Biochemist: What is the starting design, and how does it sit?

Structural biologist: It is a nanobody against the HicA toxin of an alphaproteobacterial toxin-antitoxin system. All structures and binding effects here are computed rather than measured.

Biochemist: These are the chains, each numbered sequentially, without an antibody scheme.

Target: MDHRHRKVLHALFAHPVSGNINFTSVQHMLTELGADIDNRSGARIGVTLKGHTVVFHHAHKTLPVEEVLQVKKFLTDSGIDPADYPV

Starting nanobody: QVQLVESGGGLVQAGGSLRLSCAASGSISTEGTRGWYRQAPGKQRELVATISSDGGADYADSVKGRFTISRDNAKNTVYLQMNSLKPEDTAVYYCRHLYMEDVRQVKYWGQGTQVTVSS

Folding the sequences together gives this model.
């Protein structure tokens, strides 16, 4: 995985939870992890990774804290450990 | 305390089969993802297979079609059925469990079980 995308992955898991993470950067990082991105109506984005599917809302340039937590859970349920992608 | 216990390793001839088990003791959540990793002497630990709480499975290319991961949530146990074993599958096999506890990702590793495949 690209070093820039490894930084995005680690930022998602940083403490305290950040409200300043760019949505498009997360989407690109997910694609590099092998996710399929499905643009849906109403600013909804379907993401499928390793058989898991979740829907996010792309309403703003940055993820709200609630969606950061949702992405963290999605990545965890997909078996993604940031320690496997050192920065 | 909470720990993952691997079992089912051993010595087997090439072409043979083994079934590994990874049971959670204590209160490890059934949520998240459990997986098998392996480490051969002098090599880095590598991912073998993962299974999520809803049954979604993923495999390393080197084991696809030969290994099958499955889970029994009632026993909080994950299995790795290893068929058509090759000498290059010789390694210590480790179980890892990964899940979200509140806002933090939590990780557990087992102690490992030796698999040796002789020619």
């Amino acid at each position: 995985m690209d070093h820039r995308h490894r930084k995005v992955l680690h930022a998602l898991f940083a403490h305290p939870v950040s409200g300043n993470i760019n949505f498009t950067s997360v989407q690109h990082m997910l694609t590099e992890l092998g996710a399929d991105i499905d643009n849906r109506s109403g600013a909804r984005i379907g993401v499928t990774l390793k058989g898991h599917t979740v829907v996010f809302h792309h309403a703003h340039k940055t993820l709200p804290v609630e969606e950061v937590l949702q992405v963290k859970k999605f990545l965890t349920d997909s078996g993604i450990d940031p320690a496997d992608y050192p920065v | 305390q909470v720990q993952l216990v691997e079992s089912g390793g051993g010595l087997v001839q090439a072409g043979g089969s083994l079934r590994l088990s990874c049971a959670a003791s204590g209160s490890i959540s059934t949520e998240g993802t459990r997986g098998w990793y392996r480490q051969a002497p002098g090599k880095q630990r590598e991912l073998v297979a993962t299974i999520s709480s809803d049954g979604g499975a993923d495999y390393a290319d080197s084991v696809k079609g030969r290994f099958t991961i499955s889970r029994d949530n009632a026993k909080n146990t994950v299995y790795l059925q290893m068929n058509s074993l090759k000498p290059e599958d010789t390694a210590v096999y480790y179980c890892r469990h990964l899940y979200m506890e509140d806002v933090r990702q939590v990780k557990y590793w087992g102690q490992g079980t030796q698999v040796t495949v002789s020619s």

Structural biologist: The binder's CDR3 lies along the target helix bearing L69, K72, K73 and T76, and across the following loop, G79 to D81. CDR1 meets the end of that helix, while CDR2 reaches target K50.

Biochemist: The first round is Q105K. What does the glutamine do?

Structural biologist: From CDR3, it rests against target F13 and hydrogen-bonds to T76 and the I80 backbone. Lysine is predicted to impair binding severely, and no reliable pose emerges. An amide both donates and accepts hydrogen bonds, which lysine probably cannot imitate here. The starting design remains the current lead.

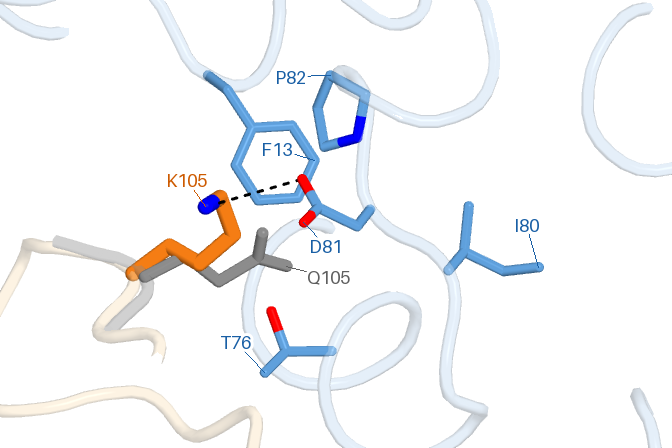
Q105K near target F13, T76 and I80, with the old side chain gray, the new one orange and target residues blue. Each close-up shows one of several predicted models, with close polar atoms joined by dashes; only those that persist from model to model count as bonds in the text.

Biochemist: What about D58Y, in CDR2?

Structural biologist: The aspartate forms a salt bridge with target K50. Tyrosine is predicted to improve binding and joins the current lead. It touches K50 without pairing charges; elsewhere, binder V103 gains target V17, and binder T33 loses its bond to the G79 backbone. A ring along lysine's hydrocarbon stem may be worth more than an exposed salt bridge.

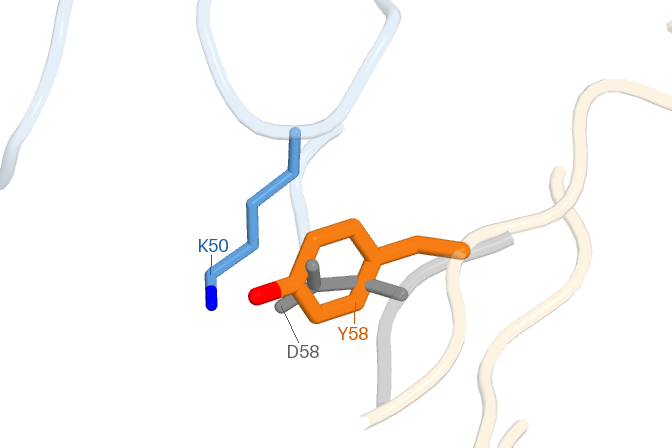
D58Y beside target K50.

Biochemist: And Y58F, which removes the hydroxyl?

Structural biologist: Tyrosine's partner is target K50. Predicted binding is about the same with phenylalanine, which keeps that contact, so the hydroxyl seems dispensable. Y58 stays.

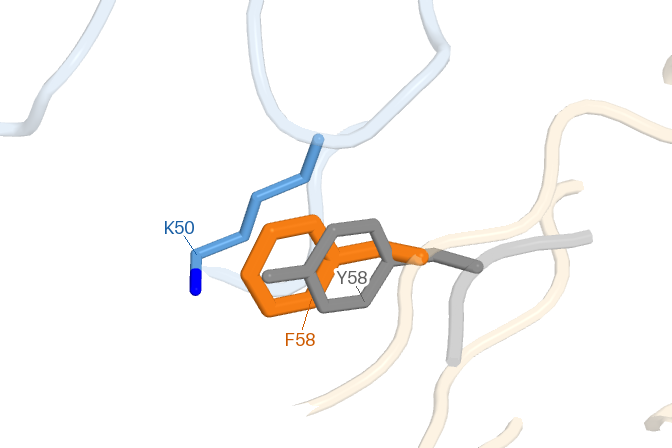
Y58F beside target K50.

Biochemist: How does Y58Q/V103Y fare?

Structural biologist: Y58 leans on target K50, while V103, in CDR3, touches target V17 and L69 and makes a backbone hydrogen bond to K72. The pair is predicted to impair binding greatly and is dropped. Q58 still reaches K50, and Y103 retains L69 and K72 but loses V17. Either removing the ring at 58 or crowding the valine's site could be responsible.

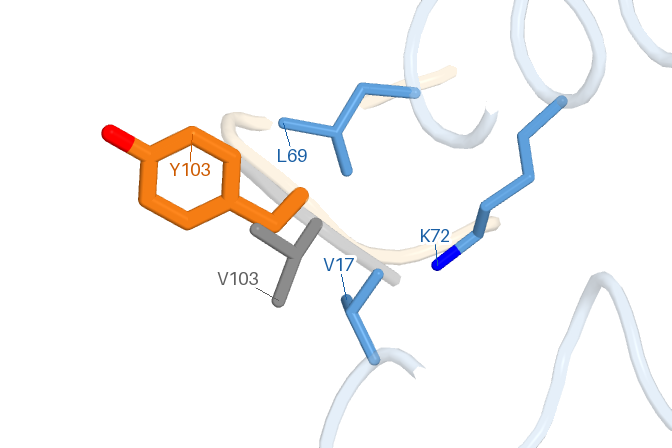
V103Y with target V17, L69 and K72.

Biochemist: Does the charge matter in D54N?

Structural biologist: This CDR2 aspartate only grazes target H52, and binding is predicted to hold steady. Asparagine is just as peripheral, which probably explains the tolerance, although binder V103 loses target V17. The current lead keeps D54.

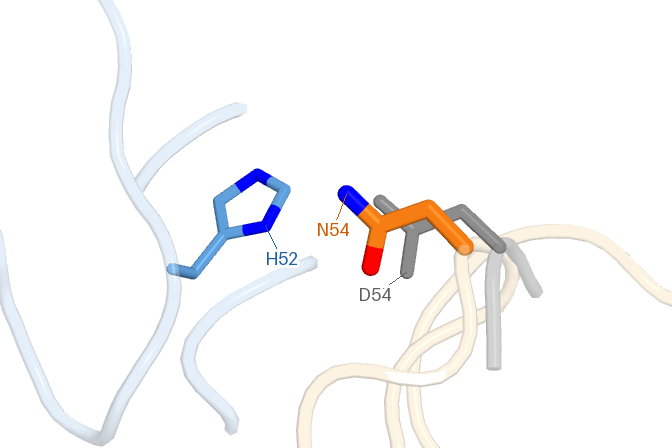
D54N near target H52.

Biochemist: Next comes G56L/Q105L.

Structural biologist: G56, in CDR2, has no consistent partner, whereas Q105 has target F13 and its hydrogen bonds to T76 and I80. Together the leucines are predicted to impair binding, so neither is kept. L56 reaches target G51 and H52, and L105 touches F13, T76 and D81 without hydrogen bonding. Binder T33 also loses its T76 bond and G79 contact. Losing the amide is a plausible cause, consistent with Q105K, but L56 may contribute.

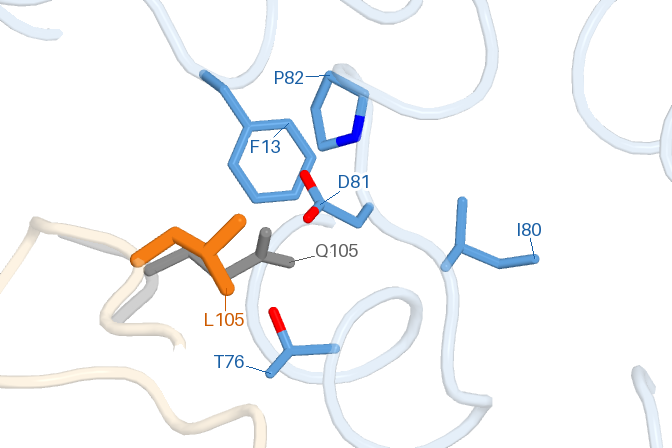
Q105L among target F13, T76, I80 and D81.

Biochemist: What happens with Y99W/K107I, both in CDR3?

Structural biologist: Y99 brushes target T76, and K107 forms a salt bridge with target D81. The prediction is that this combination impairs binding, and it is set aside. W99 remains marginal, and I107 touches D81 but cannot complement its charge. Binder R96 and L98 lose D81 too. I suspect the weakened hold on that aspartate, though the tryptophan's share is unknown.

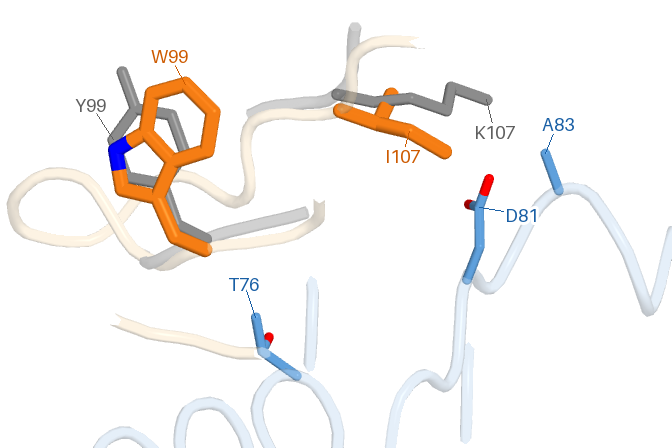
Y99W/K107I with target T76, D81 and A83.

Biochemist: And R104T, in the same loop?

Structural biologist: The arginine has only glancing contact with target H15. Threonine is predicted to make little difference. It too just skims H15, suggesting that little depends on this side chain, though binder V103 loses target V17. R104 stays.

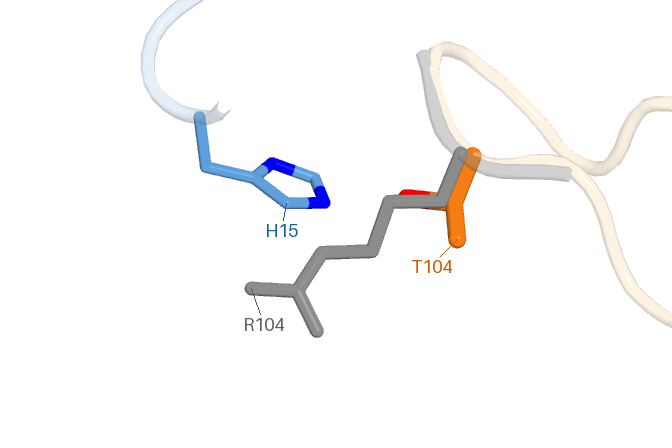
R104T near target H15.

Biochemist: What does Y58H do?

Structural biologist: It replaces the tyrosine lying against target K50, with no appreciable change in predicted binding. Histidine maintains the contact. Since tyrosine, phenylalanine and histidine behave alike, a flat ring looks like the useful feature. The current lead keeps tyrosine.

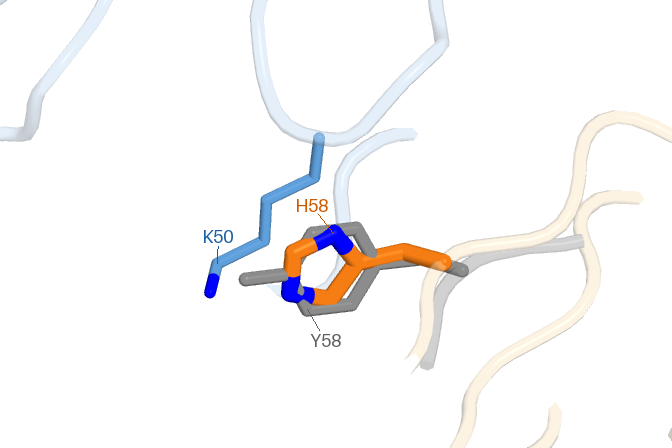
Y58H beside target K50.

Biochemist: How about R96Y?

Structural biologist: At the base of CDR3, R96 hydrogen-bonds to the target's G79 backbone and forms salt bridges with D81 and D84. Tyrosine is predicted to impair binding and is not retained. It scarcely reaches G79 and D81, and binder K107 loses its close packing with D81, although binder T33 regains its G79 bond. This acidic patch probably needs arginine's reach and positive charge.

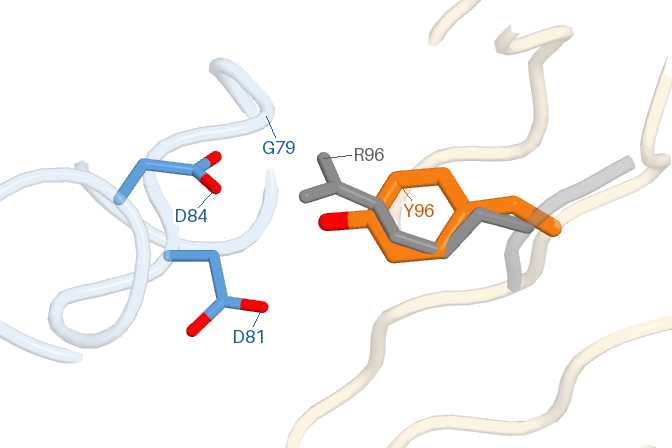
R96Y with target G79, D81 and D84.

Biochemist: What about T33I, in CDR1?

Structural biologist: T33 hydrogen-bonds to the backbone of target T76 and D77 and nestles against D77 and G79. With isoleucine, predicted binding is essentially unchanged. The hydrogen bonds vanish, I33 touches D77 and S78, and binder L98 loses target D81. New packing may offset the lost bonds, so a hydroxyl is apparently not essential. T33 stays.

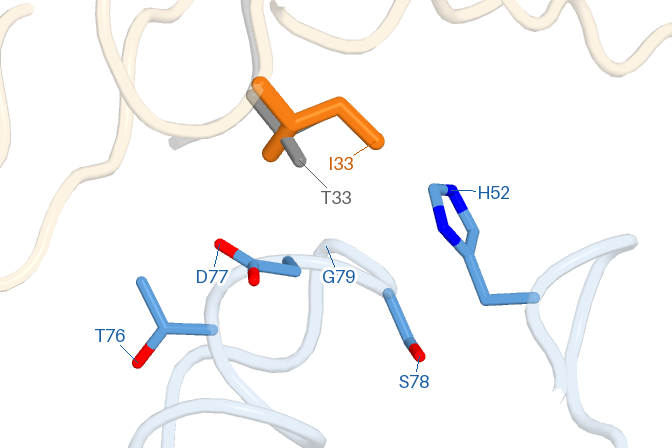
T33I with target T76, D77, S78 and G79.

Biochemist: And R104L?

Structural biologist: The arginine, again, only skims target H15. Leucine is predicted to leave binding much as it is, and makes equally faint contact. Charged, polar and hydrophobic side chains all seem acceptable at this edge. The current lead is unchanged.

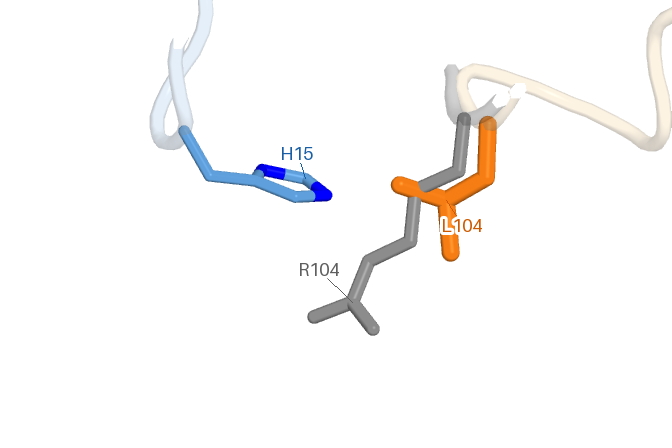
R104L near target H15.

Biochemist: L98N puts a polar group into CDR3. What does it replace?

Structural biologist: A leucine lying over target G79 and D81. Asparagine is predicted to impair binding sharply, with no dependable pose from which to read contacts. Glycine leaves the target backbone exposed, and leucine's nonpolar shape probably covers it in a way the shorter amide cannot. L98 is kept.

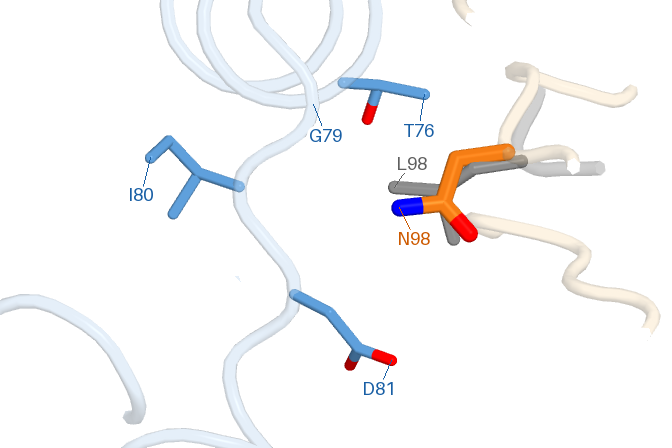
L98N with target T76, G79, I80 and D81.

Biochemist: How does T33G/S52A come out?

Structural biologist: T33 holds the helix end at target T76, D77 and G79, while binder S52, in CDR2, lightly touches target H52 and D77. A large impairment of binding is predicted, and the pair is discarded. The model finds no convincing placement. Glycine may leave a gap or loosen CDR1, but the lost serine hydroxyl could matter as well.

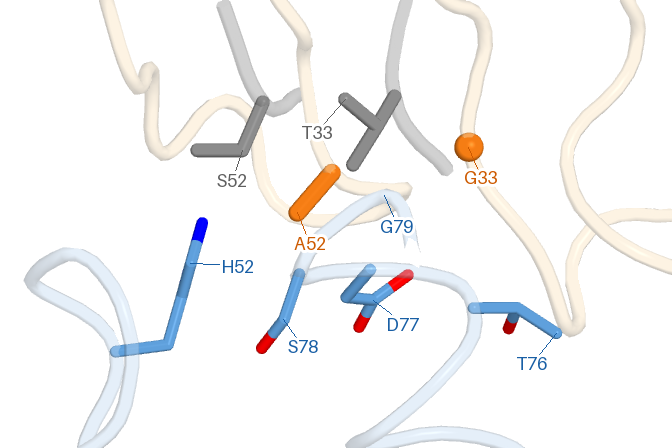
T33G/S52A with target H52, T76, D77 and G79.

Biochemist: And T33S/Y99M?

Structural biologist: T33 has those same bonds to the target's T76 and D77 backbone, and Y99 just brushes T76. This pair is predicted to improve binding, and both changes enter the current lead. S33 bonds to the T76 and G79 backbone and touches D77, while M99 stays marginal. Binder S52 settles against target H52 and L98 gains target I80, although R96 loses its D81 salt bridge. Smaller side chains may allow closer seating, but neither change can be credited alone.

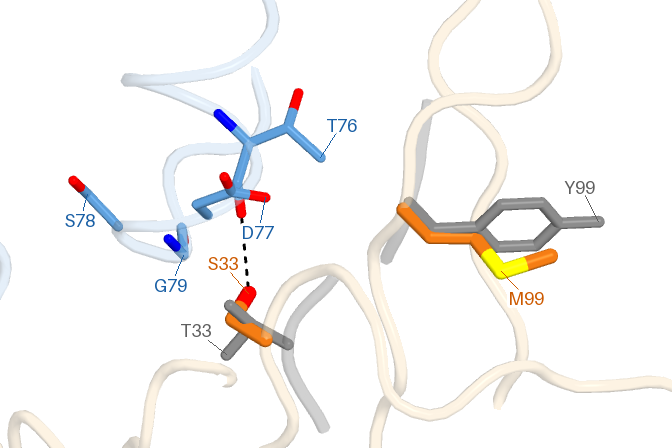
T33S/Y99M with target T76, D77, S78 and G79.

Biochemist: What does G32Y/L98F do?

Structural biologist: G32, in CDR1, hardly meets target T76 and D77, while L98 now covers target T76, G79, I80 and D81. The added rings are predicted to impair binding heavily, and neither is kept. Y32 reaches target K73 and T76, and binder S33 and S53 gain hydrogen bonds to D77. However, F98 loses I80, binder S33 and R96 lose their G79 bonds, and binder M100 loses K73. Bulk at either position may shift the binder off the G79 loop, at a cost the new contacts cannot repay.

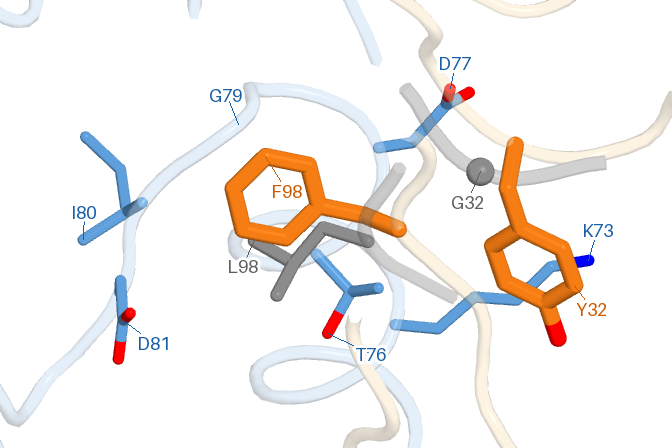
G32Y/L98F with target K73, T76, D77, G79 and I80.

Biochemist: Which design is best overall?

Structural biologist: The one carrying T33S/D58Y/Y99M. It is predicted to improve binding over the start, and its interface is modelled with confidence.

Final nanobody: QVQLVESGGGLVQAGGSLRLSCAASGSISTEGSRGWYRQAPGKQRELVATISSDGGAYYADSVKGRFTISRDNAKNTVYLQMNSLKPEDTAVYYCRHLMMEDVRQVKYWGQGTQVTVSS

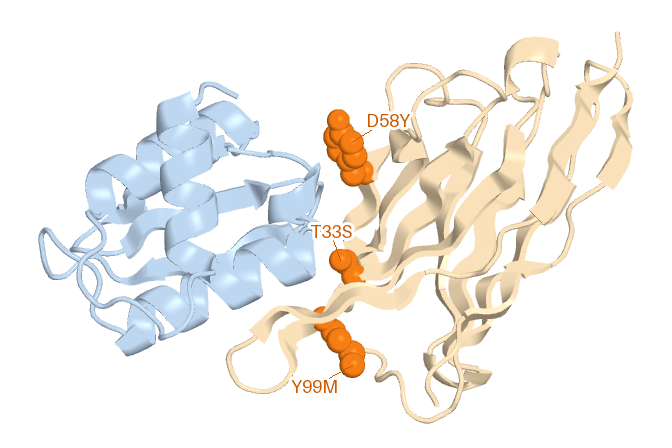
The final complex, with the target pale blue, the binder pale orange and the side chains that differ from the start as orange spheres.

Biochemist: So what does this target want from a binder?

Structural biologist: The predictions favor a close fit around target T76 to D81. On the binder, that means leucine at 98 over G79, glutamine at 105 bonding to T76 and I80, and positive side chains at 96 and 107 facing D84 and D81. The evidence for 107 comes only from a paired change. Serine at 33, together with methionine at 99, suits the helix end, and an aromatic ring at 58 suits target K50.

Binder M100 and V103 supply nonpolar contact along the helix, though neither is changed alone. Positions 54 and 104 appear tolerant in the earlier lead, but in the final model they hydrogen-bond to target H52 and H15, so that freedom may not carry over.

The predictions argue against lysine at 105, asparagine at 98 and tyrosine at 96. With less certainty about the individual culprit, they also disfavor stripping down 33 and 52 together, pairing glutamine at 58 with tyrosine at 103, and adding bulk at 32 and 98. Extra contacts elsewhere seem a poor trade for the hold on the target's G79 loop.